# Side-chain swaps in an antibody Fv directed at NADH-quinone oxidoreductase subunit F

The target is NADH-quinone oxidoreductase subunit F from Eubacteriales, possibly a single domain of it.

Target sequence: MRVTICIGSACHLKGSREIIQQLQELVTEHGLSEKVDLNGSFCSGNCVNGVCVTVDDKLYSLKPDDTKEFFEKEILGRL

Starting Fv, numbered sequentially along each chain: VH: EVQLQQSGAELVRPGASVKLSCTTSGFTFTKLYIHWVKQRPEQGLEWIGRLDTRNGDTKYDPKFQGKATITVDTSSNTAYLHLSSLTSEDTAVYYCDGRVRRWAKPYWGPGTSVTVSS VL: DIVMTQSPSSLTVTTGEKVTMTCKSSQSLYDEDYEDFPPTWYQQKPGQSPKLLIYWEIIRASGVPDRFTGSGSGTDFTLSISGVQAEDLAVYYCQNSNNDQSTFGAGTKLELK

All structures and outcomes here come from computational predictions assessed at the interface, not from measurements.

## Trial 1

Three swaps are made in the starting design: heavy lysine 105 to arginine, light glutamate 57 to arginine and light isoleucine 59 to valine. The modelled interaction gets weaker.

Heavy Lys105, in CDR-H3, forms a salt bridge with target Asp37. In CDR-L2, light Glu57 pairs with target Arg17 and light Ile59 packs on target Ile20. Arginine at 57 would put like charges together, and valine would reach less far. Either may matter, but the variant has no reliable pose to confirm it. The starting design remains the running best.

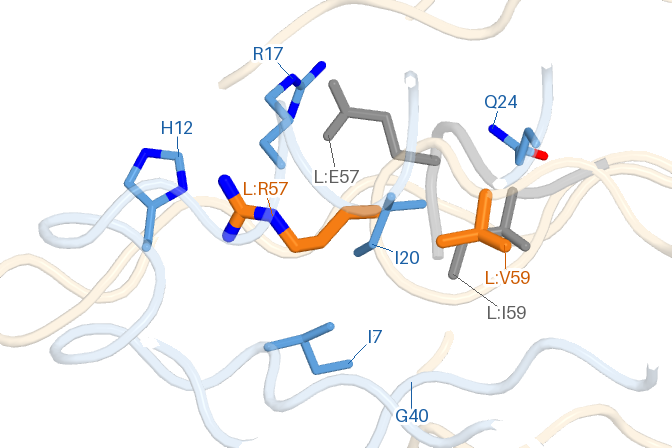
Light isoleucine 59 to valine and glutamate 57 to arginine, laid onto the earlier pose near target Arg17 and Ile20, with old side chains gray, new ones orange and target residues blue. Only one of the repeated predictions is pictured each time, with dashes for its possible hydrogen bonds; some don't hold up in repeat predictions, and the text doesn't count them.

## Trial 2

Light glutamate 57 to tryptophan is paired with light serine 62 to lysine. The predicted effect is neutral, and neither swap is kept.

Tryptophan cannot form the salt bridge with target Arg17. Light Ser62, also in CDR-L2, hydrogen-bonds to target Glu34 and the backbone of Ser33, an acidic neighborhood that might suit lysine. A gain could be offsetting a loss, but the variant's placement is too uncertain to tell.

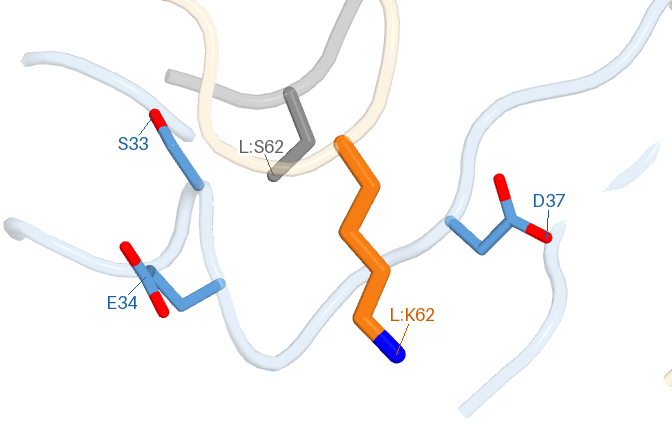
Light serine 62 to lysine beside target Ser33, Glu34 and Asp37.

## Trial 3

Heavy alanine 104 to arginine, together with light isoleucine 59 to tyrosine, is expected to hurt.

Heavy Ala104 lies against target Gly40, and their backbones share a hydrogen bond. Such a close approach probably leaves little room for arginine, while tyrosine adds bulk where light Ile59 meets target Ile20. Without a dependable pose, crowding is only an inference. The running best stands.

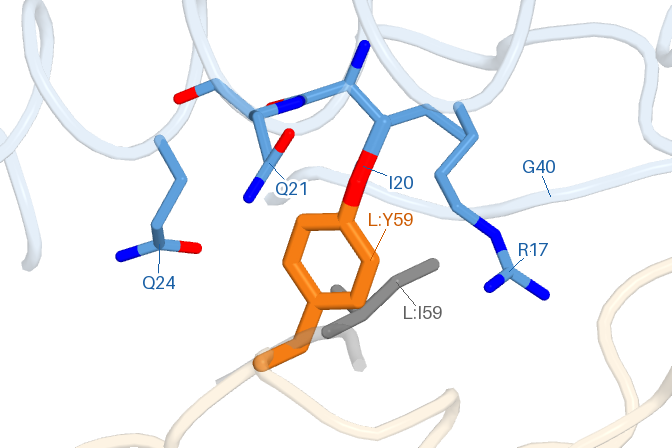
Light isoleucine 59 to tyrosine near target Arg17, Ile20 and Gln24.

## Trial 4

The next variant changes heavy alanine 104 to histidine and heavy lysine 105 to glutamate. It is expected to be a weaker binder than the running best.

Histidine again places a larger side chain by target Gly40, and glutamate would turn the attraction to target Asp37 into repulsion. Both are plausible costs, though the model cannot place this variant with confidence. It is set aside.

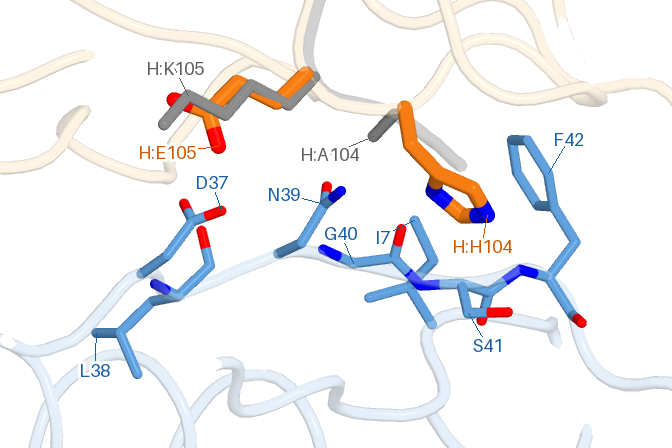
Heavy alanine 104 to histidine and lysine 105 to glutamate, laid onto the earlier pose near target Asp37, Asn39 and Gly40.

## Trial 5

With heavy arginine 102 to lysine and light glutamate 35 to methionine, the modelled interaction stays about the same.

Heavy Arg102 packs on target Phe42 and bonds to it backbone to backbone, which lysine could also do. Light Glu35, in CDR-L1, only grazes Phe42 and may have little to lose. The new contacts are uncertain, and the running best is unchanged.

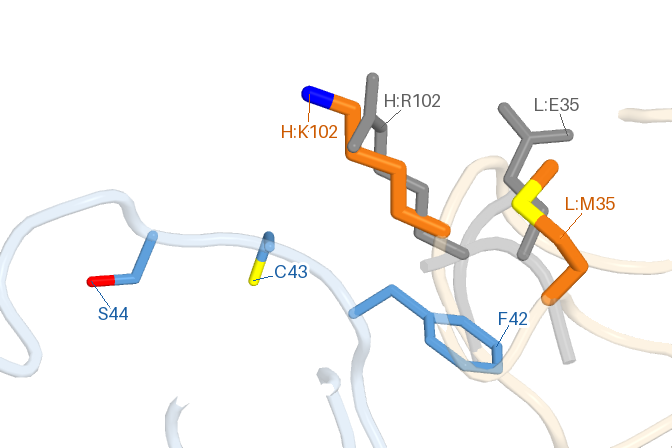
Heavy arginine 102 to lysine and light glutamate 35 to methionine near target Phe42, Cys43 and Ser44.

## Trial 6

Light tyrosine 34 to aspartate accompanies light serine 62 to tryptophan. The modelled interaction gets much stronger.

Light Tyr34 only brushes target Ser9 and Phe42, whereas Asp34 makes a backbone hydrogen bond to Ser9. Light Trp62 gives up serine's hydrogen bonds and packs on target Glu34 and Asp37. Even acidic residues have nonpolar carbons that a broad ring can cover.

The pose also adjusts. Light framework residue Tyr55 moves its hydrogen bond from the backbone of target Leu38 to that of Gly40, and light Asp66 gains one to target Ser33. Heavy Ala104 loses its bond to Gly40, and heavy Trp103 leaves target Arg2. Neither swap can be credited alone, and both enter the running best.

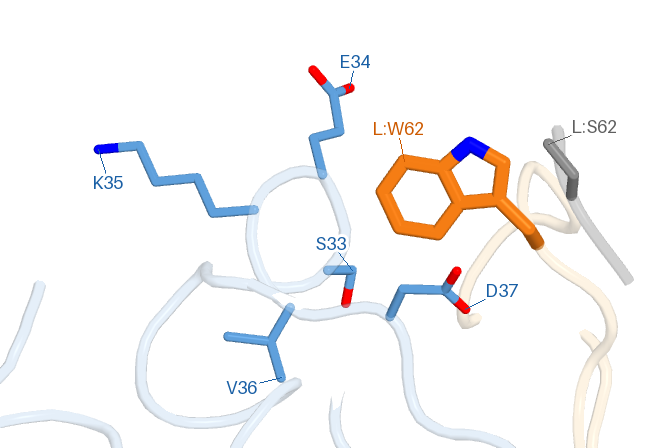
Light serine 62 to tryptophan near target Ser33, Glu34 and Asp37, with the old binder laid onto the new pose.

## Trial 7

Light tyrosine 55 to aspartate is combined with light arginine 60 to tyrosine. The predicted effect is strongly negative.

Aspartate is probably too short to reach the backbone of target Gly40 as light Tyr55 does. Light Arg60 hydrogen-bonds to target Thr28 and, through the backbone, to Gln24, and a rigid ring may fit less well along this helix. No trustworthy pose emerges, and the trial 6 design remains the running best.

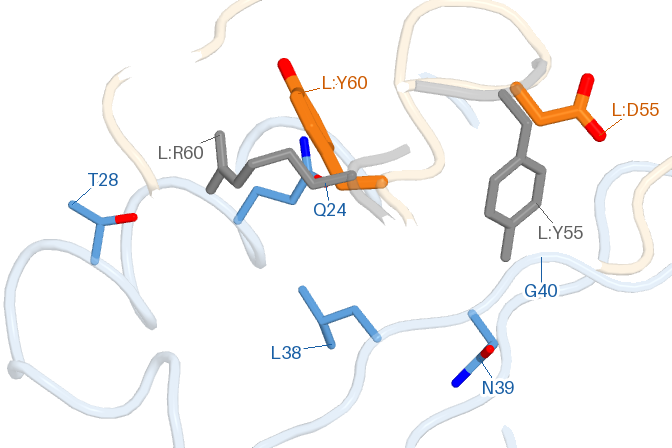
Light arginine 60 to tyrosine and tyrosine 55 to aspartate, laid onto the earlier pose near target Gln24, Thr28 and Gly40.

## Trial 8

Two swaps, light aspartate 36 to histidine and light arginine 60 to histidine, are expected to hurt considerably.

At light 36, a hydrogen bond to target His12 gives way to packing. Light His60 keeps the backbone bond to target Gln24 and packs on it, but the bond to Thr28 is gone. Elsewhere, light Tyr55 loses target Gly40, light Tyr30 loses His12 and heavy Arg102 loses Ser41. New contacts from light Glu35 to target Ser9 and light Phe37 to target Phe42 apparently do not compensate. Both swaps are dropped.

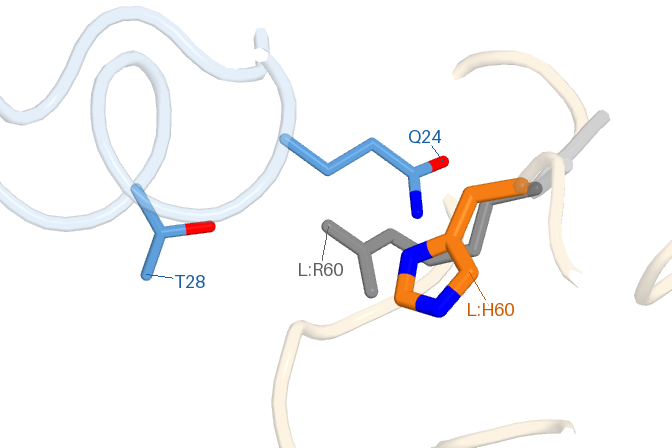
Light arginine 60 to histidine beside target Gln24 and Thr28.

## Trial 9

This variant carries heavy arginine 102 to proline, light aspartate 36 to glycine and light glutamate 57 to aspartate. It is expected to be a stronger binder.

Heavy Pro102 gives up backbone hydrogen bonds to target Ser41 and Phe42, and light Gly36 gives up the bond to target His12. Neither keeps a steady contact. Light Asp57, though shorter, preserves the salt bridge with target Arg17.

The gains appear at other residues: heavy Arg101 packs on target Phe42, heavy Trp103 packs on Ile7, and light Tyr30 hydrogen-bonds to Arg17. Proline restricts a backbone and glycine loosens it, so the loops may settle differently. All three swaps join the running best.

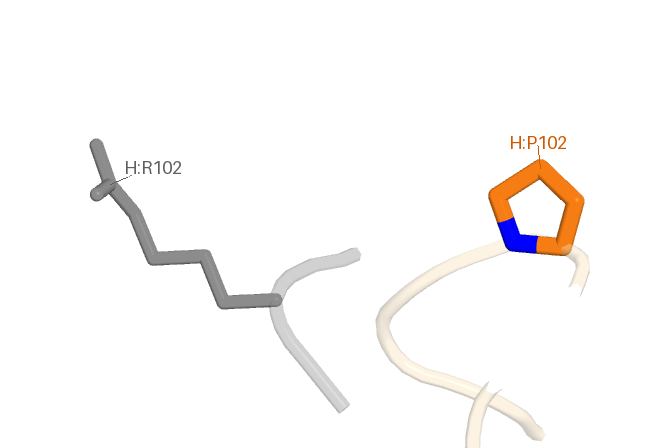
Heavy arginine 102 to proline, with the old binder laid onto the new pose and no target residue close enough to draw.

## Trial 10

When light tyrosine 30 to tryptophan is made with light tyrosine 55 to lysine, the modelled interaction gets much weaker.

Light Tyr30, in CDR-L1, packs on target His12 and hydrogen-bonds to Arg17, while light Tyr55 bonds to the backbone of target Gly40. Each swap removes a hydroxyl held in position by a ring. The pose is unreliable, so the cost cannot be assigned to either. The running best stays.

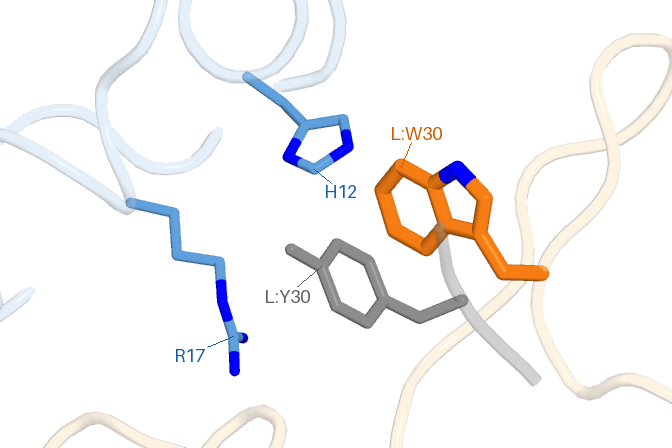
Light tyrosine 30 to tryptophan, laid onto the earlier pose beside target His12 and Arg17.

## Trial 11

For light tyrosine 30 to leucine with light glutamate 35 to arginine, the predicted effect is about neutral.

Light Leu30 has no lasting target contact. At light 35, packing and hydrogen bonding with target Ser9 are exchanged for packing on His12 and Leu13, and light Asp33 also meets Leu13. This new packing may offset the losses. Light Tyr30 thus looks replaceable in this setting, which casts more suspicion on position 55 in trial 10. Neither swap is adopted.

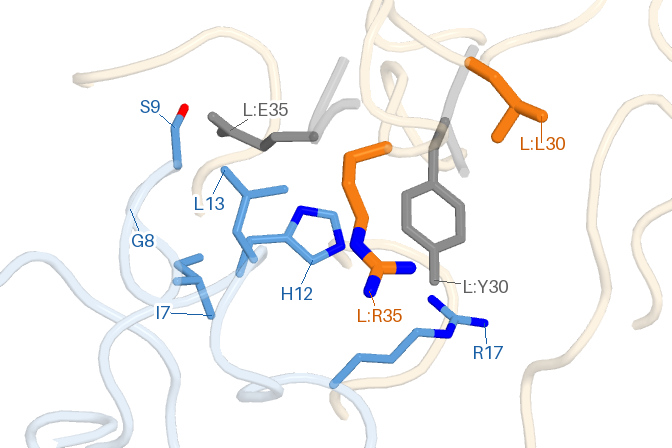
Light glutamate 35 to arginine and tyrosine 30 to leucine near target Ser9, His12, Leu13 and Arg17.

## Trial 12

The swaps are light tyrosine 30 to methionine, light aspartate 34 to asparagine and light isoleucine 58 to leucine. Together they are expected to hurt.

Light Met30 packs on target Arg17 but loses the hydrogen bond and the His12 contact. Light Asn34 packs on His12 and makes a backbone bond to it, where aspartate now hardly reaches. Light Leu58 retains target Arg17, Gln21 and Gln24 but loses Ile20, suggesting that side-chain branching matters against this helix. Light Asp66 also loses a bond to target Thr28 while gaining packing on Ser33. The running best is retained.

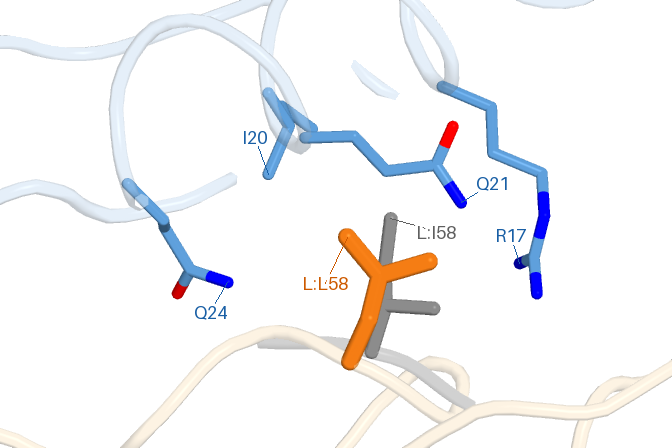
Light isoleucine 58 to leucine beside target Arg17, Ile20, Gln21 and Gln24.

## Trial 13

A variant with light arginine 60 to asparagine and light tryptophan 62 to tyrosine is expected to be a much weaker binder.

Light Asn60 preserves the backbone bond to target Gln24. Light Tyr62 still packs on target Asp37, but its smaller ring no longer covers Glu34, and light Asp66 loses its bond to target Thr28. These modest changes only partly explain so large a drop. Neither swap is carried forward.

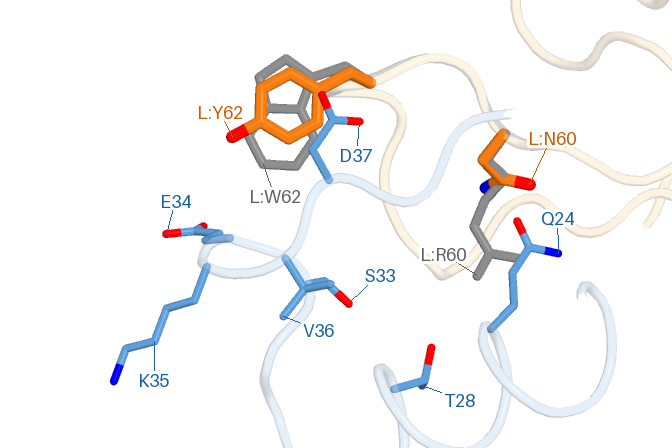
Light tryptophan 62 to tyrosine and arginine 60 to asparagine near target Gln24, Thr28, Glu34 and Asp37.

## Trial 14

Light tryptophan 56 to methionine comes with light isoleucine 58 to glutamate. The modelled interaction gets far weaker.

Light Trp56 packs on target Ile7, His12, Arg17 and Ile20, and light Ile58 covers Arg17, Ile20 and Gln21. Losing the ring and placing a charge beside target Ile20 probably undermines this nonpolar patch, although the variant has no secure pose. The running best holds.

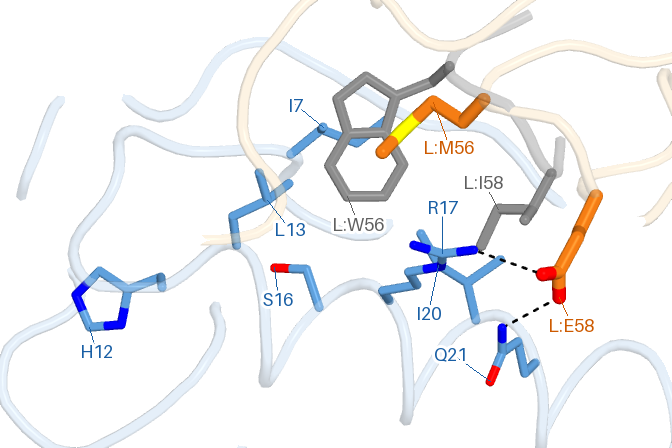
Light tryptophan 56 to methionine and isoleucine 58 to glutamate near target Ile7, His12, Arg17 and Ile20.

## Trial 15

Heavy arginine 101 to asparagine, light isoleucine 59 to tryptophan and light arginine 60 to glutamine are tested together. Their predicted effect is markedly negative.

Asparagine has less length to lay against target Phe42. Tryptophan may overfill the space where light Ile59 meets target Ile7 and Ile20. Glutamine could keep the backbone bond to target Gln24, but the pose is too doubtful to check. The trial 9 design remains the running best.

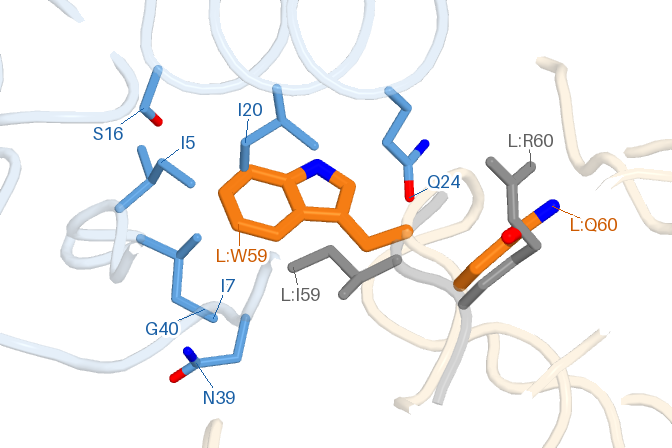
Light isoleucine 59 to tryptophan and arginine 60 to glutamine, laid onto the earlier pose near target Ile7, Ile20 and Gln24.

## Trial 16

Heavy tryptophan 103 to glutamine, made alongside light tryptophan 56 to tyrosine, is expected to help.

Heavy Trp103 packs on target Ile7, Gly8 and Phe42, whereas Gln103 only skims Ile7 and Phe42. Light Tyr56 stops packing on target His12 and Arg17, but keeps Ile7 and Ile20 and adds a hydrogen bond to His12. Light Arg60 gains packing on target Gln24. A ring with a polar tip may suit this mixed surface, though the swaps are not tested separately. Both are kept.

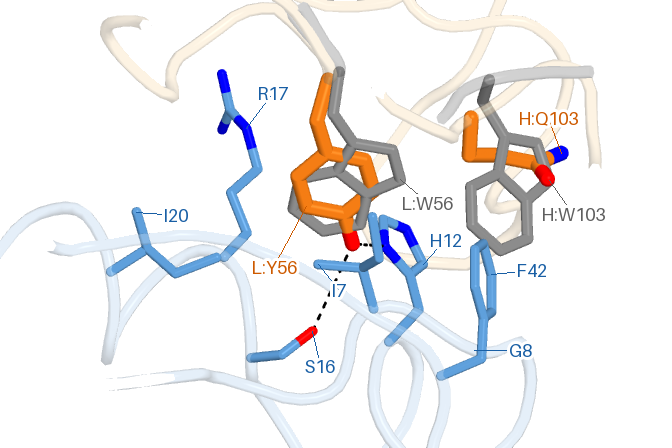
Light tryptophan 56 to tyrosine and heavy tryptophan 103 to glutamine near target Ile7, His12, Ile20 and Phe42.

## The overall best design

The trial 16 design is the best overall. It combines the swaps from trials 6, 9 and 16, has a confidently modelled interface, and is expected to be a much stronger binder than the start.

Final Fv: VH: EVQLQQSGAELVRPGASVKLSCTTSGFTFTKLYIHWVKQRPEQGLEWIGRLDTRNGDTKYDPKFQGKATITVDTSSNTAYLHLSSLTSEDTAVYYCDGRVRPQAKPYWGPGTSVTVSS VL: DIVMTQSPSSLTVTTGEKVTMTCKSSQSLYDEDDEGFPPTWYQQKPGQSPKLLIYYDIIRAWGVPDRFTGSGSGTDFTLSISGVQAEDLAVYYCQNSNNDQSTFGAGTKLELK

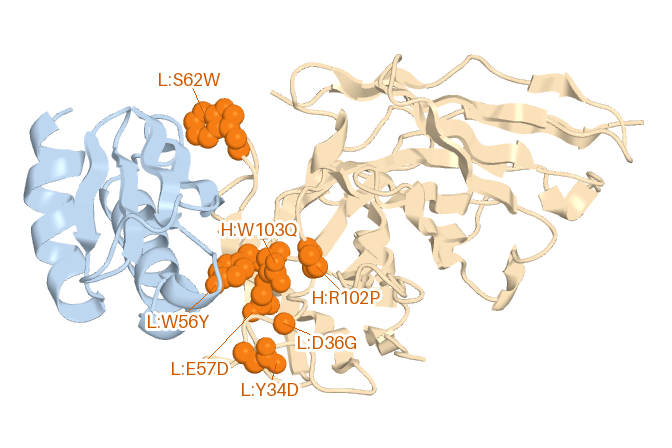
The final complex, with the target pale blue, the binder pale orange and side chains that differ from the start as orange spheres.

## What this target wants from a binder

The predictions favor an interface centered on CDR-L2. Target Ile7 and Ile20 suit an aromatic residue at light 56, preferably tyrosine bonding to His12, with isoleucines at light 58 and 59 against Ile20. An acidic residue at light 57 complements target Arg17. Light Arg60 lies along target Gln24, and light Trp62 covers target Glu34, Val36 and Asp37.

Around this center, light Tyr55 bonds to the backbone of target Gly40, and light Asp66 to target Thr28 and Ser33. CDR-L1 supplies polar contacts to target Ser9, His12 and Arg17, and appears more tolerant at light 30 and 35. Heavy Val100, Arg101 and Ala104 pack on target Phe42, while heavy 102 and 103 need little direct contact.

The predictions disfavor replacing light Tyr55, Ile58, Ile59 or Arg60, shrinking light Trp62, reversing the charge at light 57 and, at least in the starting pose, enlarging heavy Ala104 or replacing heavy Lys105. Because every swap comes with others, these preferences are inferences from combinations.